The target is a cadherin domain of human protocadherin gamma-A9.

Target sequence: AQRIYRVKVLENVPPGTWLLTATASDLDEGINGKVAYKFWKINEKQSLLFQLNENTGEISTAKSLDYEECSFYEMEIQAEDGGGLKGWTKVLISVEDVNDNRPEV

Starting minibinder sequence: GSDYYEIEVITTPFLKDKDGNLLTVNIEIGRDKNGKETLSILARYADGTPYDALKSYEEEFKNMTIDEIIAEIKKLLQ

Backbone model:
Amino acid sequence: AQRIYRVKVLENVPPGTWLLTATASDLDEGINGKVAYKFWKINEKQSLLFQLNENTGEISTAKSLDYEECSFYEMEIQAEDGGGLKGWTKVLISVEDVNDNRPEV
Amino acid sequence: GSDYYEIEVITTPFLKDKDGNLLTVNIEIGRDKNGKETLSILARYADGTPYDALKSYEEEFKNMTIDEIIAEIKKLLQ
Repeated sequence: AQRIYRVKVLENVPPGTWLLTATASDLDEGINGKVAYKFWKINEKQSLLFQLNENTGEISTAKSLDYEECSFYEMEIQAEDGGGLKGWTKVLISVEDVNDNRPEV
Repeated sequence: GSDYYEIEVITTPFLKDKDGNLLTVNIEIGRDKNGKETLSILARYADGTPYDALKSYEEEFKNMTIDEIIAEIKKLLQ
């Protein structure tokens, strides 16, 4: 089975913000092999905005996201275990506009 | 196959602990391989340091809405 991660970010976030960890639970977890992650389908603009840790599946921002520029991103992540078995995960990221959500004074 | 499991991730950035240190908390709601609903709370300080104190509350959170979970986490971080 293939996972779809539907990420909701409650406000614009600065560069370096951890968004999610995409894991390939569909791969055989009983094998003595580490899973390697890479972006599989991501457009050129998105590839400048996001980072993926190839060892952990962690996805973070590389640049600030701006709701008014783009509020939705779609990408695919490939995972490959030590035996060469491959899996794909879709990641959908929705950025929500922050309605002047300042901390209460 | 072509079966899909959806995992919803709510990222709650800029929370603070009692000392004012910034945290990001991710609330993950989904299903395991057997179709059982799961809830996981993952939290990290801004420098990437794990914050594990919320894990023991995951079972309690399963009976709450997202807004209730966020409010409770804010209280627990005090």

All structures and binding effects described here are predicted by computation, not measured in a laboratory.

What happens with tryptophan in place of Tyr4, a binder loop residue resting against target Gln2 and Ile4?

Predicted binding is about the same, so the starting design remains the parent sequence, on which the next trial builds. Tryptophan only grazes target Gln2, suggesting that tyrosine's exact contacts are dispensable.

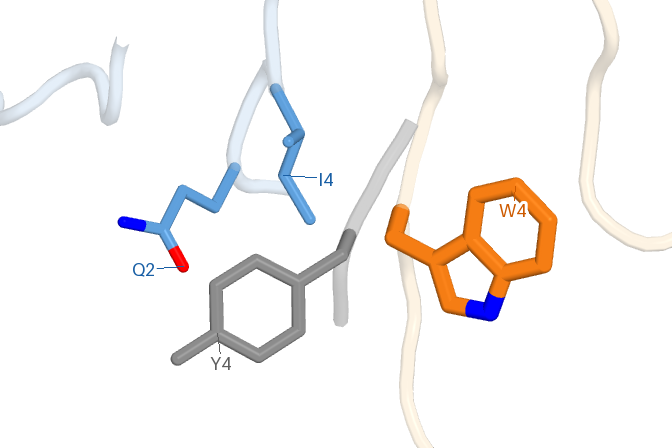
Tryptophan (orange) in place of binder Tyr4 (gray), with target Gln2 and Ile4 in blue. Throughout, dashed lines are the polar contacts of just the one model drawn; some don't hold up in repeat predictions, and the text doesn't count them.

How does threonine fare in place of Val9, which sits in the binder's first strand, touches target Val7 and forms backbone hydrogen bonds with target Arg6 and Lys8?

It is predicted to impair binding and is dropped. Threonine keeps those contacts, and binder Glu8 gains a salt bridge to target Lys8. The cost may lie in pressing a polar hydroxyl against a hydrophobic surface.

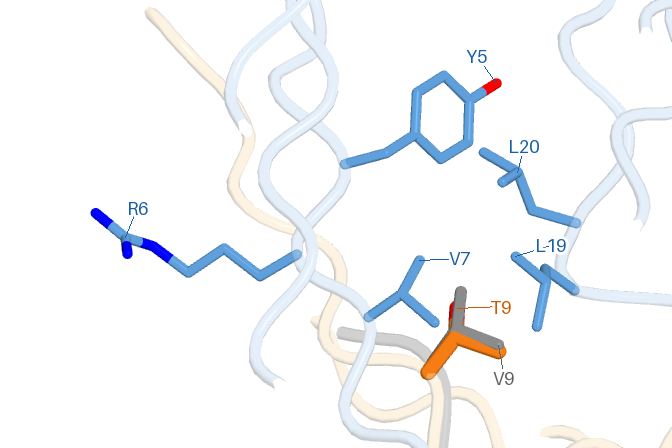
Threonine in place of binder Val9, with target Arg6, Val7 and Leu20.

What about phenylalanine in place of Leu42, which meets target Trp18 from the binder's fourth strand?

This design is predicted to bind more tightly and becomes the parent sequence. Phenylalanine still lies against target Trp18, while binder Thr11 gains packing against target Leu19, so the whole patch may fit together more closely.

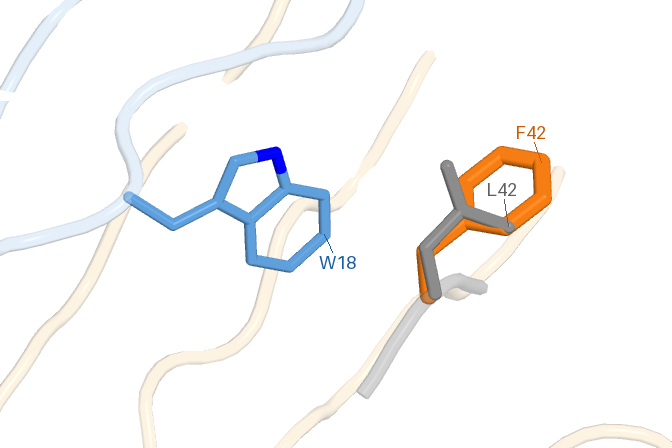
Phenylalanine in place of binder Leu42, with target Trp18.

In the binder's first strand, Ile7 lies against target Arg3 and Tyr5 and pairs with the backbone of target Ile4 and Arg6. What does methionine do in its place?

It is predicted to impair binding severely, and isoleucine stays. Methionine keeps the backbone bonds and touches target Tyr5, but loses target Arg3. Farther along, binder Ile10 and Thr11 lose contacts with target Val9 and Leu10, suggesting that a poor fit here unsettles the strand.

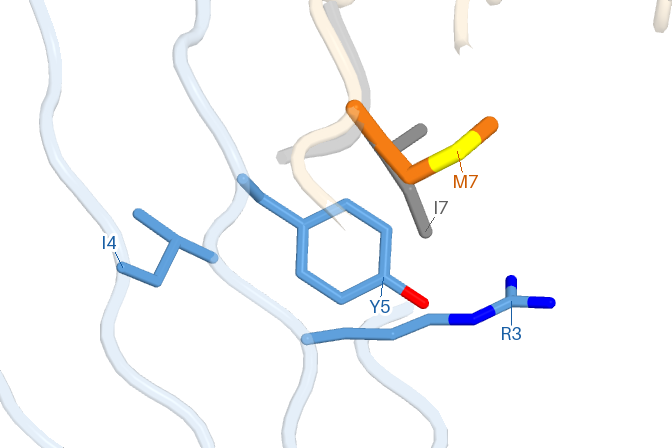
Methionine in place of binder Ile7, with target Arg3, Ile4 and Tyr5.

What if the binder has valine in place of Thr12, which touches target Leu10, asparagine in place of Asp19, a loop residue without lasting target contact, and valine in place of Phe42, against target Trp18?

Together they are predicted to improve binding, and all three enter the parent sequence. Both valines keep their predecessors' partners, and asparagine makes no stable target contact. Valine may suit the nonpolar target Leu10 better than threonine does, but no single substitution can be credited.

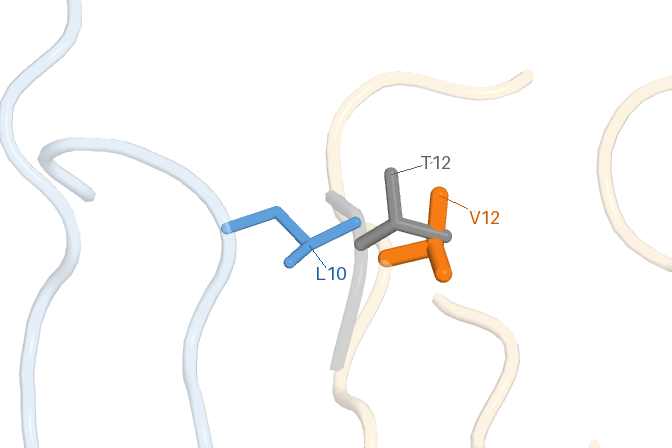
Valine in place of binder Thr12, with target Leu10.

Binder Tyr4 touches target Gln2 and Ile4, binder Glu6 forms a salt bridge with target Arg6, and binder Ala43 grazes target Trp18. What follows from isoleucine in place of Tyr4, tryptophan in place of Glu6 and glycine in place of Ala43?

The variant is predicted to bind much more weakly and is set aside. Isoleucine scarcely reaches target Gln2, tryptophan trades the salt bridge for contact with target Ile4, and glycine has no lasting partner. Contacts with target Leu10 and Leu19 also fall away. The lost charge pair may contribute, though this trial cannot separate the causes.

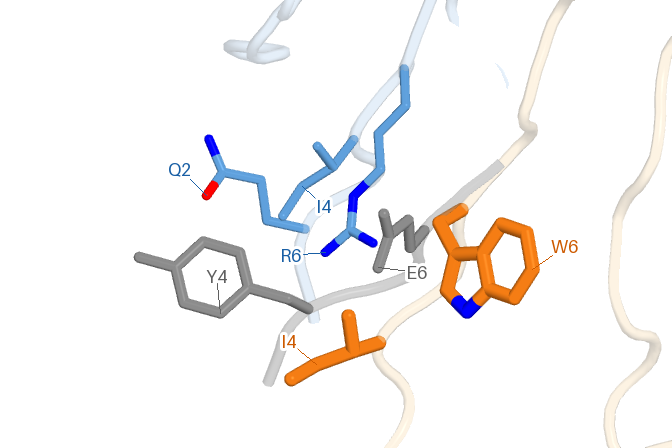
Tryptophan in place of binder Glu6 and isoleucine in place of binder Tyr4, with target Gln2, Ile4 and Arg6.

And glutamine alone in place of Tyr4, the binder residue beside target Gln2 and Ile4?

Much weaker binding is predicted, so tyrosine stays. Glutamine touches target Ile4 but not Gln2, and binder Glu6 stops packing against target Arg6. Since tryptophan is tolerated, an aromatic ring may matter here, although the contacts do not show why.

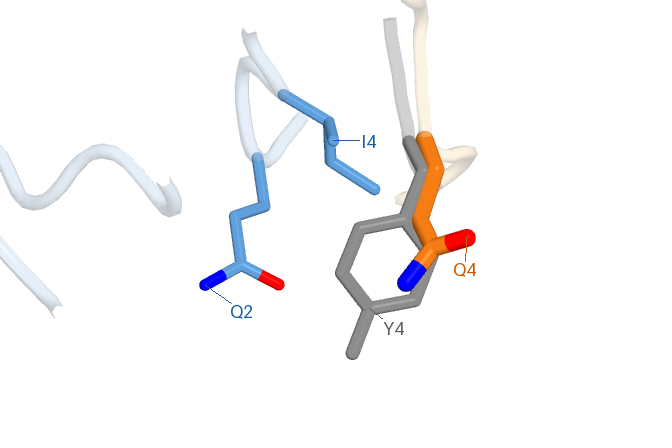
Glutamine in place of binder Tyr4, with target Gln2 and Ile4.

How does the binder respond to isoleucine in place of Tyr4, beside target Gln2 and Ile4, tyrosine in place of Glu8, which brushes target Arg6, and threonine in place of Val42, against target Trp18?

The combination is predicted to impair binding greatly and is discarded. The new residues touch target Ile4, Arg6 and Trp18, respectively, but binder Glu6 loses its packing with target Arg6, and binder Ile10 and Thr11 let go of target Leu10. Removing the aromatic ring at position 4 is one possible cause among several.

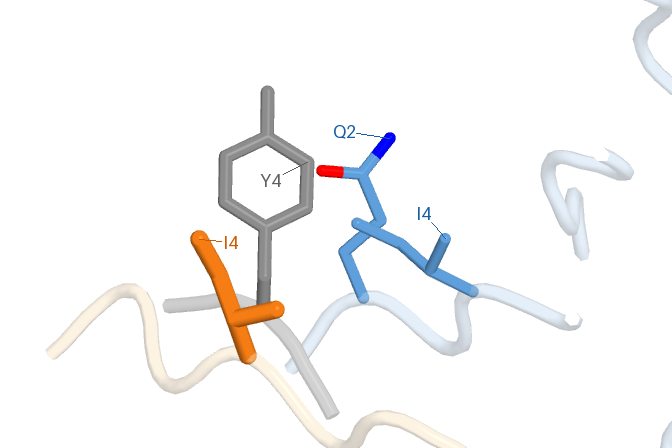
Isoleucine in place of binder Tyr4, with target Gln2 and Ile4.

What is the effect of serine in place of Phe14, a binder loop residue lying against target Glu11 and Pro14?

The design is predicted to bind more weakly, and phenylalanine is retained. Serine hardly reaches either partner, probably because it lacks the broad nonpolar surface needed to cover them.

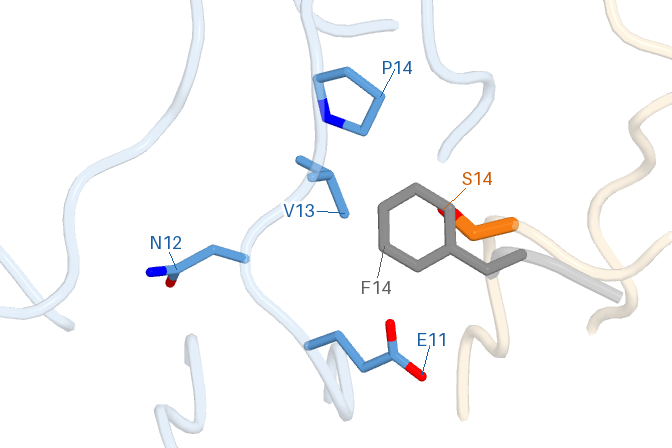
Serine in place of binder Phe14, with target Glu11, Val13 and Pro14.

Arg44, in the binder's fourth strand, leans on target Trp18 and forms a salt bridge with target Glu58. How does lysine do in its place?

Predicted binding is essentially unchanged, and the parent sequence keeps arginine. Lysine makes both interactions, presumably because it also carries a positive charge on a long hydrocarbon stem.

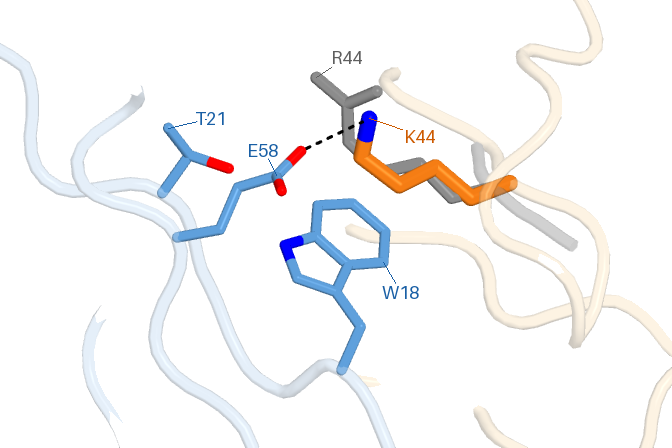
Lysine in place of binder Arg44, with target Trp18, Thr21 and Glu58.

Binder Tyr5 and Ile7 both pair with the target's backbone and touch its Arg3, while binder Ala43 brushes target Trp18. What comes of phenylalanine in place of Tyr5, arginine in place of Ile7 and arginine in place of Ala43?

This variant is predicted to bind far more weakly and is not kept. It cannot be placed reliably on the target, so its contacts are unknown. Repulsion between binder Arg7 and target Arg3 is plausible, but the trial does not isolate it.

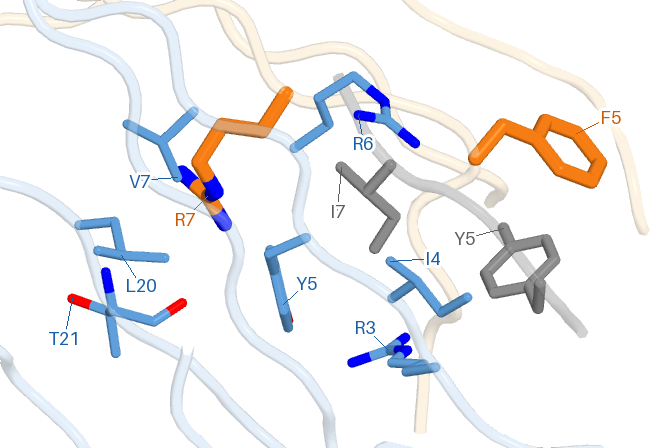
Arginine in place of binder Ile7 and phenylalanine in place of binder Tyr5, laid onto the parent's pose, with target Arg3, Tyr5 and Arg6.

What does methionine do in place of Arg44, the binder's link to target Trp18 and Glu58?

The substitution is predicted to impair binding and is dropped. Methionine touches both partners but cannot form the salt bridge. Taken with the lysine result, this suggests that the positive charge matters.

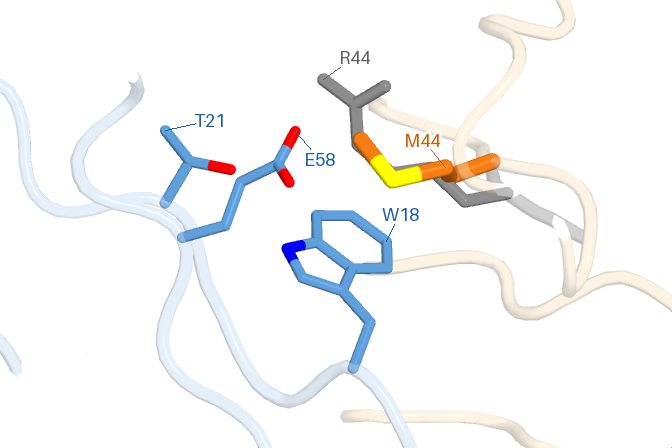
Methionine in place of binder Arg44, with target Trp18, Thr21 and Glu58.

How about alanine in place of Gly30, which lies in the binder's third strand and has no lasting contact with the target?

Alanine is predicted to improve binding and joins the parent sequence. It makes no stable target contact either, though binder Tyr4 gains a backbone hydrogen bond to target Arg3. The effect is probably indirect: alanine is less flexible than glycine and may steady the sheet.

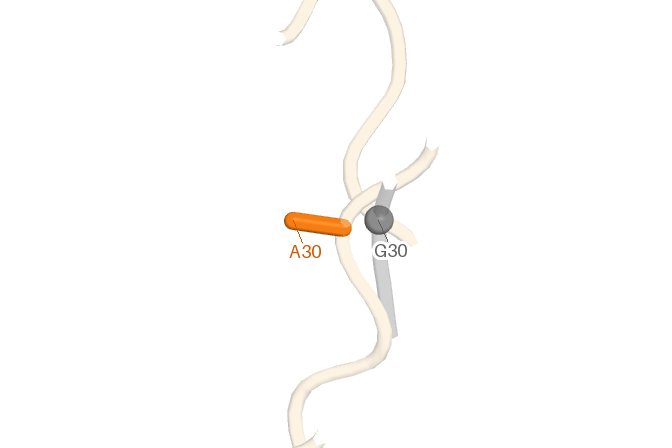
Alanine in place of binder Gly30, with no target residue near enough to draw.

Binder Thr11, in the first strand, pairs with the backbone of target Lys8 and Leu10, touches target Val9 and Leu19, and hydrogen bonds to the latter's backbone. What happens with proline in its place?

Binding is predicted to be far weaker, so threonine stays. Proline touches target Val7 and Leu19 but makes none of those hydrogen bonds, and binder Ile10 loses its packing. New contacts from binder Glu8 and Val9 do not compensate. Proline has neither a backbone amide hydrogen nor a hydroxyl, which likely explains the loss.

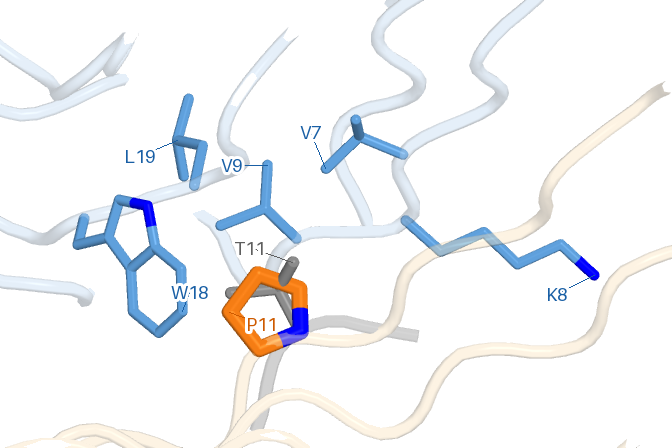
Proline in place of binder Thr11, with target Val7, Lys8, Val9 and Leu19.

What if the binder's first strand carries asparagine in place of Tyr5, backbone-paired with target Ile4, glutamate in place of Ile10, against target Lys8 and Leu10, and alanine in place of Val12, also against target Leu10?

These substitutions are predicted to impair binding sharply, and none is kept. Asparagine preserves the backbone bond, and glutamate forms a salt bridge with target Lys8 but approaches the like-charged target Glu96. Positions 10 and 12 both lose target Leu10, as does the backbone of binder Thr11. Uncovering that leucine and adding repulsion may both contribute.

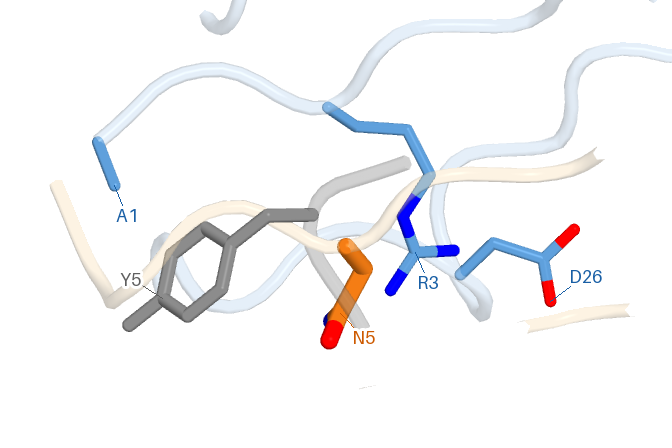
Asparagine in place of binder Tyr5, with target Ala1, Arg3 and Asp26.

How does the binder fare with glutamate in place of Tyr5, backbone-paired with target Ile4, tyrosine in place of Ile7, against target Arg3 and Tyr5, and lysine in place of Tyr57, a helix residue without lasting target contact?

It is predicted to bind about as tightly, and the parent sequence stands. Positions 5 and 7 keep their contacts, and lysine makes no stable ones. Unlike methionine, tyrosine at position 7 reaches both target Arg3 and Tyr5, which may be why it is tolerated in this combination.

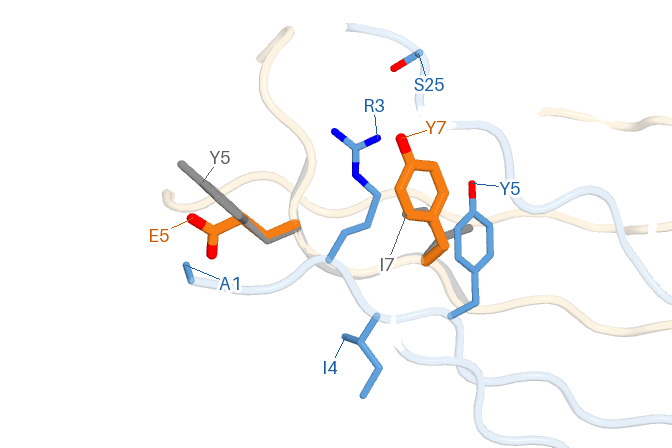
Tyrosine in place of binder Ile7 and glutamate in place of binder Tyr5, with target Arg3, Ile4 and Tyr5.

Which design comes out best overall?

It has valine in place of Thr12, asparagine in place of Asp19, alanine in place of Gly30 and valine in place of Leu42. It is predicted to bind much more tightly than the starting design, with a confidently modelled interface.

Final sequence: GSDYYEIEVITVPFLKDKNGNLLTVNIEIARDKNGKETLSIVARYADGTPYDALKSYEEEFKNMTIDEIIAEIKKLLQ

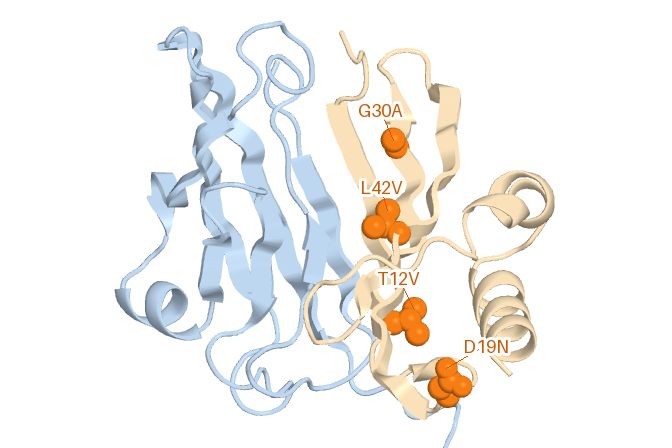
The final complex, with the target pale blue, the binder pale orange and side chains that differ from the start as orange spheres.

What does this target want from a binder?

The predictions favor a strand whose positions 5, 7, 9 and 11 pair with the target's backbone from Ile4 to Leu10. Along it, they favor a side chain at 7 that covers target Arg3 and Tyr5, nonpolar valine at 9 and hydrogen-bonding threonine at 11. Combined trials also point, less firmly, to glutamate at 6 opposite target Arg6 and hydrophobic residues at 10 and 12 around target Leu10.

Beyond that strand, they favor aromatic residues at binder positions 4 and 14, alanine over glycine at 30, a nonpolar residue at 42 joining binder Thr24 and Asn26 against target Trp18, and a long, positively charged side chain at 44 for target Glu58. They argue against proline in the pairing strand, methionine at 7, smaller polar replacements for the rings at 4 and 14, and removing the charge at 44.